Interviewer: The target is the YlxR domain-containing protein from Candidatus Melainabacteria.

Target sequence: MVKITRVHNTRNILINPPSTYFGRSSYICYNKECVQNVIKRKKLPKSLKTEISQEIIEQIKNLTGIK

Starting nanobody, numbered sequentially: QVQLQESGGGLVQAGGSLRLSCAASGRTFGIAEMGWFRQAPGKEREFVAAIHTGNGLTNYADSVKGRFTISRDNAKNTVYLQMNSLKPEDTAVYYCAADVQISRYDSDVYWGQGTQVTVSS

Backbone model:
Amino acid sequence: MVKITRVHNTRNILINPPSTYFGRSSYICYNKECVQNVIKRKKLPKSLKTEISQEIIEQIKNLTGIK
Amino acid sequence: QVQLQESGGGLVQAGGSLRLSCAASGRTFGIAEMGWFRQAPGKEREFVAAIHTGNGLTNYADSVKGRFTISRDNAKNTVYLQMNSLKPEDTAVYYCAADVQISRYDSDVYWGQGTQVTVSS
Repeated sequence: MVKITRVHNTRNILINPPSTYFGRSSYICYNKECVQNVIKRKKLPKSLKTEISQEIIEQIKNLTGIK
Repeated sequence: QVQLQESGGGLVQAGGSLRLSCAASGRTFGIAEMGWFRQAPGKEREFVAAIHTGNGLTNYADSVKGRFTISRDNAKNTVYLQMNSLKPEDTAVYYCAADVQISRYDSDVYWGQGTQVTVSS
């Protein structure tokens, strides 16, 4: 799975962060259909309680092979 | 809910040792990882050490490697930070943290209130 973390007390979003970063996290399965559904339904802003930049969305797409 | 209580802080001379404890209570079965962070006055909170509850893997900040050891007592939901060869730079409030699974696809972090460690020269 891909781990998406909002670093504690920040709005910084990290993808598959090392264990040195603690924060509220959401987990997405590694496949195209899961990622497309999560993005289409805007599940990440709800889960992480913060806005998700288009730059972060593109990074998630690139990790899972969506172009 | 998970509550975390730190203990073992205090005043110690440089070169000395302290052992911190963090006891978890409440909904502890979902704890995936526990660790220690520290914050000196005027600085951002920084990572110190973490231990994974499932596989026991540990991770340390470079500044403490070889001097600090994190360990866990599974039976008591307690983690320890053994701090050896302490330096004045280690002076900070030390916070316990737990990464807890809150749903099938989400986790969140819980923090203790902190314990003061003061290392005098």

Designer: All structures and binding effects here are inferred by computation, not observed in experiments.

Interviewer: What happens with G35R in the nanobody's CDR1 and D108N in CDR3?

Designer: Predicted affinity is far lower than for the starting design. Binder G35 originally grazes target F22, while D108 rests against target R24 and forms a salt bridge with it. The variant has no reliable pose, but arginine may crowd F22, and asparagine lacks the charge that pairs with R24.

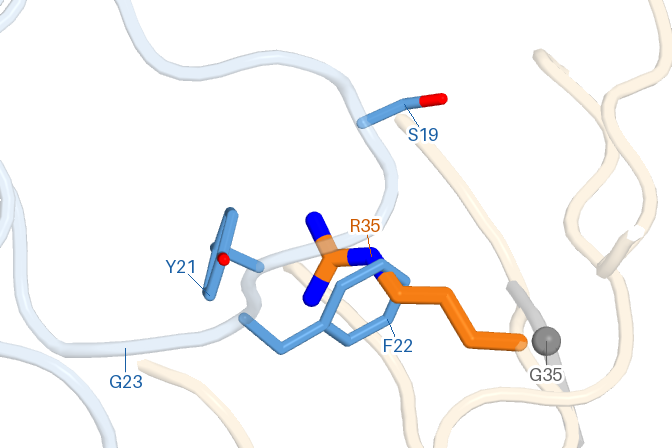
G35R laid onto the earlier design's pose near target S19, Y21, F22 and G23, with the old side chain gray, the new one orange and target residues blue. Dashes in these pictures mark polar contacts in a single prediction; the text follows the consensus of the predictions, so the two can differ.

Interviewer: And N59H in CDR2 with V109Y in CDR3?

Designer: The pair is predicted to weaken binding. Binder N59 hydrogen-bonds to target S19, and V109 nestles against target H8, F22 and G23. The variant can't be placed confidently. Histidine might disturb the hydrogen bond, or tyrosine might overfill valine's space.

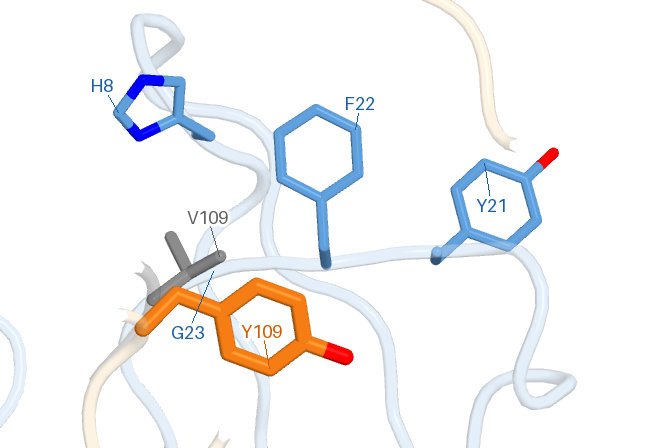
V109Y with target H8, Y21, F22 and G23.

Interviewer: How do D99E and D108G, both in CDR3, fare?

Designer: Predicted affinity decreases. The original aspartates form salt bridges, D99 with target K3 and D108 with target R24. Glutamate keeps the charge but changes its reach, while glycine removes the side chain altogether. Either could matter, and the new pose is too uncertain to tell.

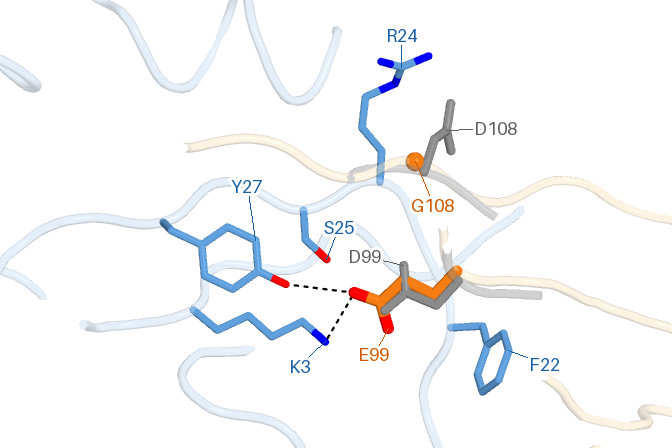
D99E and D108G with target K3, F22, R24, S25 and Y27.

Interviewer: What about N55T in CDR2 with Y105H in CDR3?

Designer: Predicted affinity is about the same, so the starting design remains the current lead. Neither residue at binder position 55 holds a steady contact. H105 keeps tyrosine's backbone hydrogen bond with target Y27 but gives up the packing against target M1, and binder S107 loses its hydrogen bond to Y27. Those losses appear tolerable here.

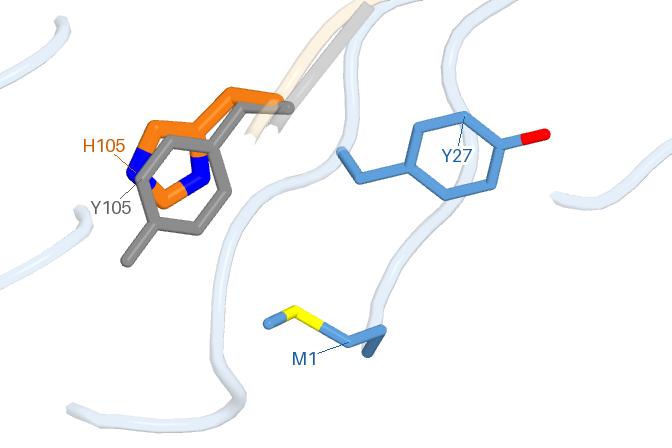
Y105H with target M1 and Y27.

Interviewer: What does A98I with D108H do in CDR3?

Designer: This design has lower predicted affinity. Binder A98 only brushes target F22, and isoleucine adds branched bulk there. Histidine can't supply the negative charge D108 offers target R24. Without a dependable pose, both are only possible causes.

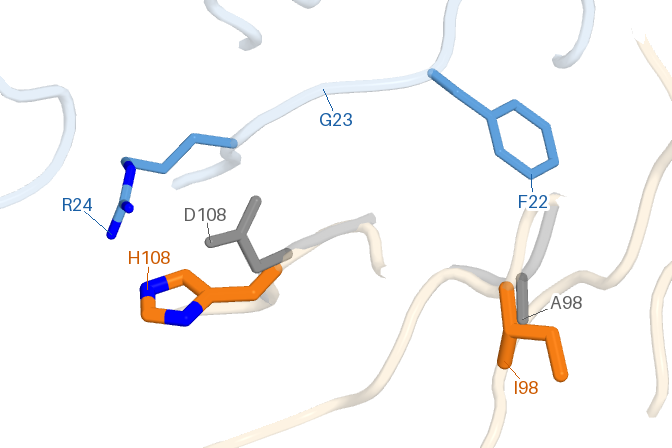
A98I and D108H with target F22, G23 and R24.

Interviewer: And M34I in CDR1 with D108W?

Designer: Predicted affinity decreases sharply, and no trustworthy pose emerges. Binder M34 has only a marginal contact with target F22. Tryptophan puts a large, neutral ring where D108 pairs with target R24, a plausible cause, though M34I may contribute.

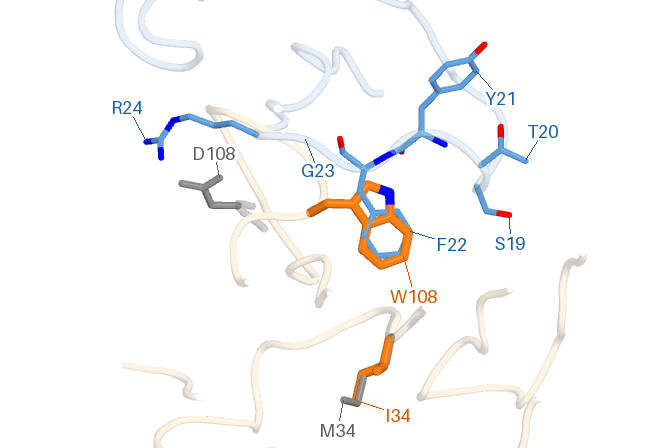
D108W and M34I laid onto the earlier design's pose, near target S19, T20, Y21, F22, G23 and R24.

Interviewer: What does S107K in CDR3 do alone?

Designer: It is predicted to weaken binding. Binder S107 makes a backbone hydrogen bond with target S25 and also hydrogen-bonds to Y27. Lysine's placement is uncertain, but its long, positive side chain may fit poorly against this strand, which also carries target R24.

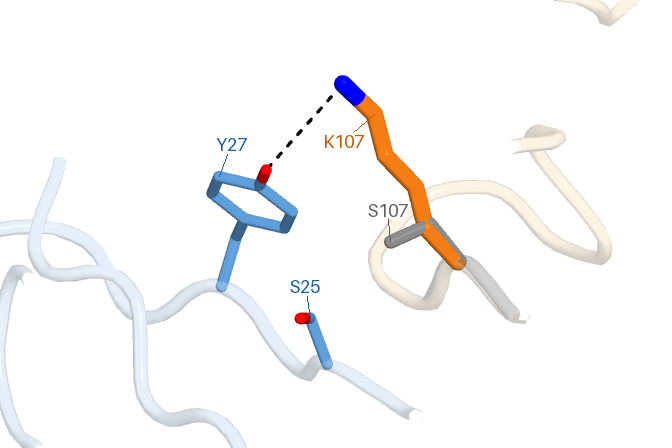
S107K with target S25 and Y27.

Interviewer: How about G35L with Y105S?

Designer: Predicted affinity is lower, with no convincing pose. Leucine adds bulk where binder G35 skims target F22, and serine removes the ring lying against target M1. Both larger residues at position 35 appear in losing designs, which suggests limited room, but neither comes alone.

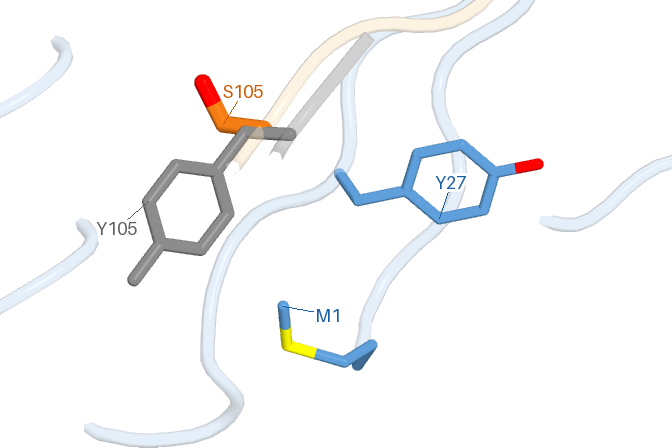
Y105S with target M1 and Y27.

Interviewer: What happens with A32L in CDR1?

Designer: Predicted affinity increases, and this design becomes the current lead. Binder A32 has no steady target contact, whereas leucine just reaches target Y27. A longer hydrophobic side chain may suit that aromatic ring, although so light a touch is only a partial explanation.

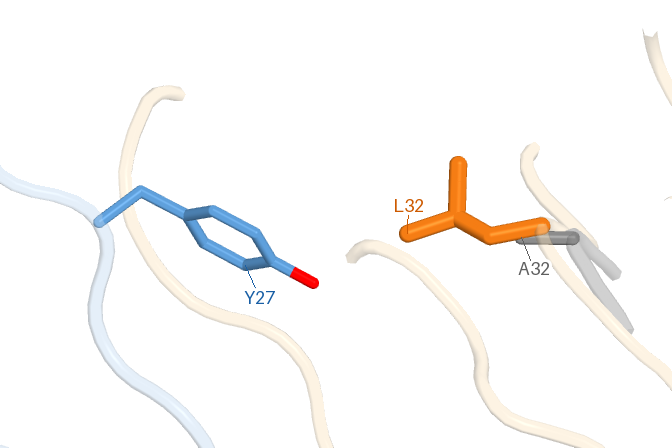
A32L with target Y27.

Interviewer: On that background, what do A97D and A98G in CDR3 do?

Designer: Together they are predicted to weaken binding greatly. Binder A97 sits against target F22, with A98 at the fringe of that ring. The variant's pose is unresolved. Burying a charge against phenylalanine would probably be costly, and glycine may loosen the base of the loop.

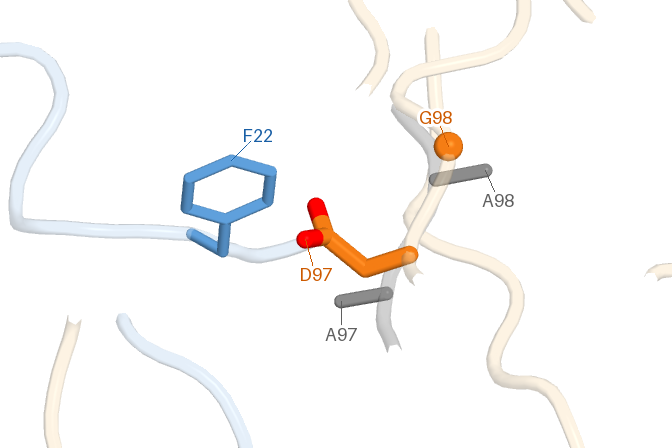
A97D and A98G with target F22.

Interviewer: And G30S in CDR1 with D106E in CDR3?

Designer: Predicted affinity is higher, so both join A32L in the current lead. Binder D106 hydrogen-bonds to target S26. The longer glutamate instead forms a salt bridge with target R24 and a hydrogen bond to S47, in a target helix, while binder S107 gains packing against Y27. Position 30 has no steady contact either way. Glutamate's reach is a plausible explanation, but this design doesn't isolate it.

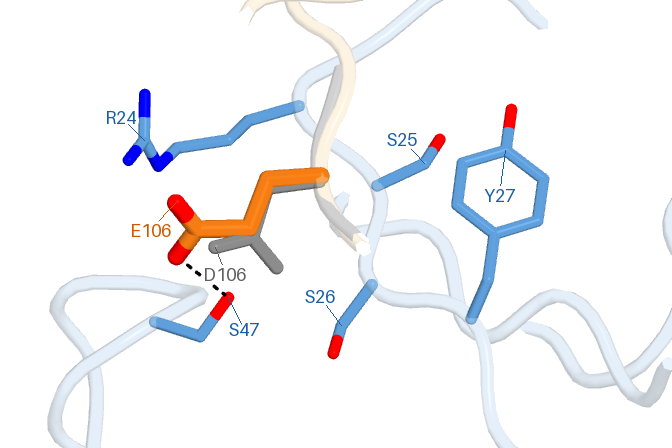
D106E with target R24, S25, S26, Y27 and S47.

Interviewer: What about T53I in CDR2?

Designer: Predicted affinity is essentially unchanged, and the current lead keeps threonine. Neither side chain engages the target steadily, so the added hydrophobic surface presumably finds no partner.

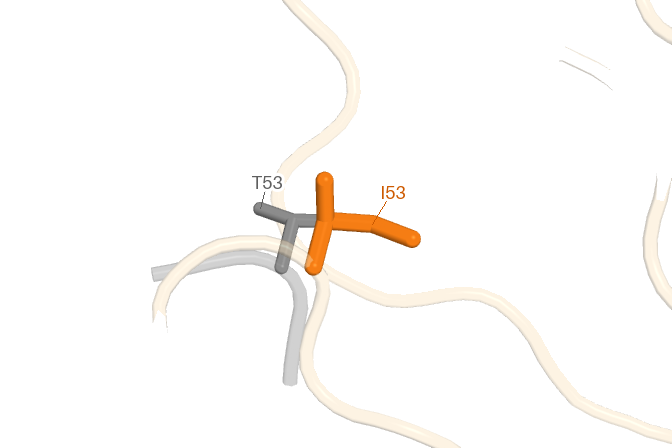
T53I, with no target residue close enough to be drawn.

Interviewer: How do I102M and D108E fare in CDR3?

Designer: They are predicted to weaken binding. Binder I102 brushes target R24, and methionine loses that touch. E108 keeps the salt bridge with R24 but not aspartate's packing against it, while binder V109 gains a backbone hydrogen bond with target G23. Fit may therefore matter alongside charge at 108, though every replacement there comes with another mutation.

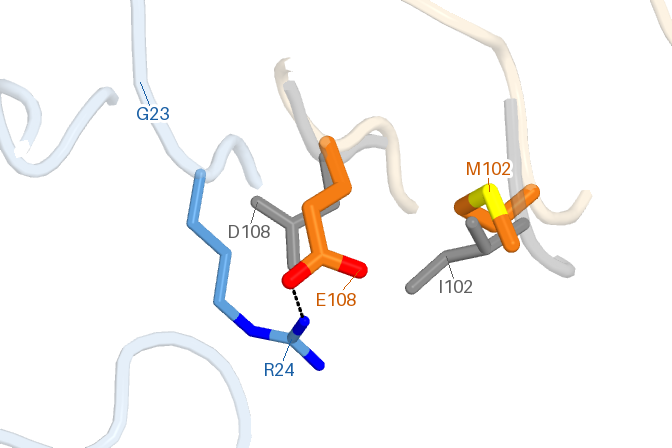
D108E and I102M with target G23 and R24.

Interviewer: What about M34T in CDR1 with H52K in CDR2?

Designer: This pair is predicted to strengthen binding, and both enter the current lead. T34 grazes target F22 as methionine does, and K52 lightly touches target S19, where histidine has no steady contact. Binder V109 gains the backbone hydrogen bond with target G23. That may help, but it also appears in the previous, losing design, so the contacts don't fully explain the gain.

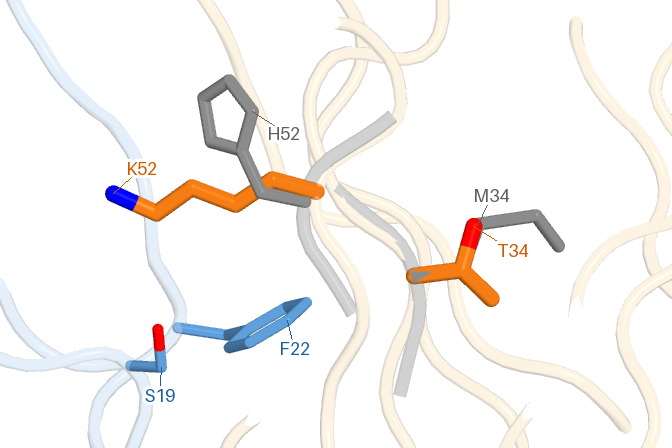
M34T and H52K with target S19 and F22.

Interviewer: And Y105Q with S107G?

Designer: Predicted affinity decreases. Both binder positions keep their backbone hydrogen bonds, but Q105 loses the packing against target M1, and G107 loses serine's hydrogen bond and packing with target Y27. Binder A50 also comes away from target F22, and E106 from S47. New contacts of binder E33 with S19 and Q101 with Y27 apparently don't compensate. Since the Y105H design tolerates losing the M1 contact, the wider losses seem the likelier cause.

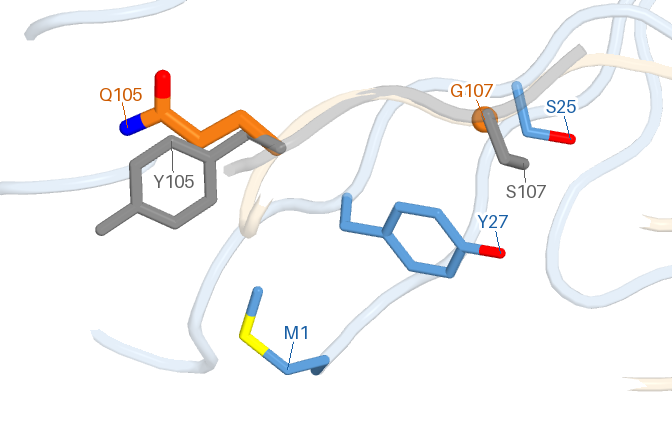
S107G and Y105Q with target M1, S25 and Y27.

Interviewer: What does D99T do?

Designer: Predicted affinity is lower. Binder D99 forms a salt bridge with target K3 and lies against F22. Neutral threonine loses the bridge and only skims the ring, and binder V109 loses its H8 packing and G23 backbone bond. Aspartate probably helps seat the loop through both charge and shape, which also fits the earlier D99E design.

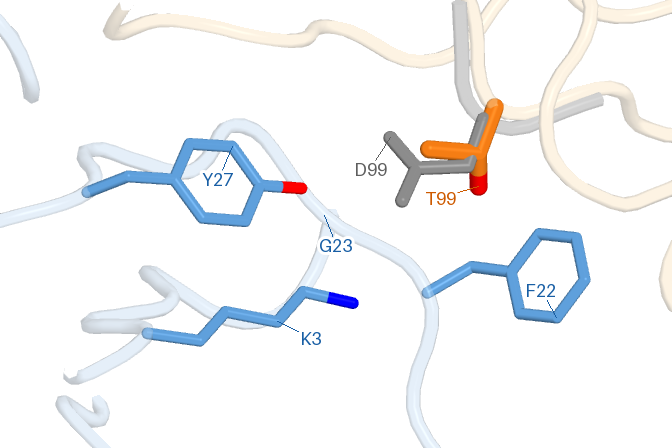
D99T with target K3, F22, G23 and Y27.

Interviewer: Which design comes out best overall?

Designer: The one carrying G30S, A32L, M34T, H52K and D106E. Its predicted affinity is far higher than the starting design's, with moderate confidence in the modelled interface.

Final sequence: QVQLQESGGGLVQAGGSLRLSCAASGRTFSILETGWFRQAPGKEREFVAAIKTGNGLTNYADSVKGRFTISRDNAKNTVYLQMNSLKPEDTAVYYCAADVQISRYESDVYWGQGTQVTVSS

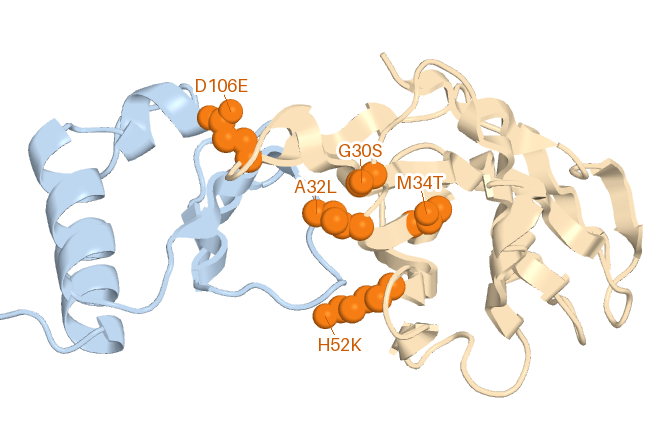
The final complex, with the target pale blue, the binder pale orange and side chains that differ from the start as orange spheres.

Interviewer: What does this target want from a binder?

Designer: The predictions favor a close, largely nonpolar fit around target F22, from binder F37, A50, A97 and V109, with E33 and D99 alongside. They favor aspartates at 99 and 108, facing target K3 and R24. CDR3 lies along the target strand through backbone bonds from Y105, S107 and V109, with a ring apparently suiting 105 and a small polar side chain suiting 107.

Around that core, binder E33 and N59 hydrogen-bond to target S19, F47 covers S19 and T20, and W111 engages H8. Leucine at 32 is favored, as are S30 with E106 and T34 with K52, as pairs. E106 holds target S47 in the final model, though its R24 salt bridge doesn't persist.

The predictions argue against lysine at 107 and removing the charge at 99. Less certainly, because those mutations come in pairs, they disfavor replacing D108, a charge at 97, and extra bulk at 35, 98 or 109.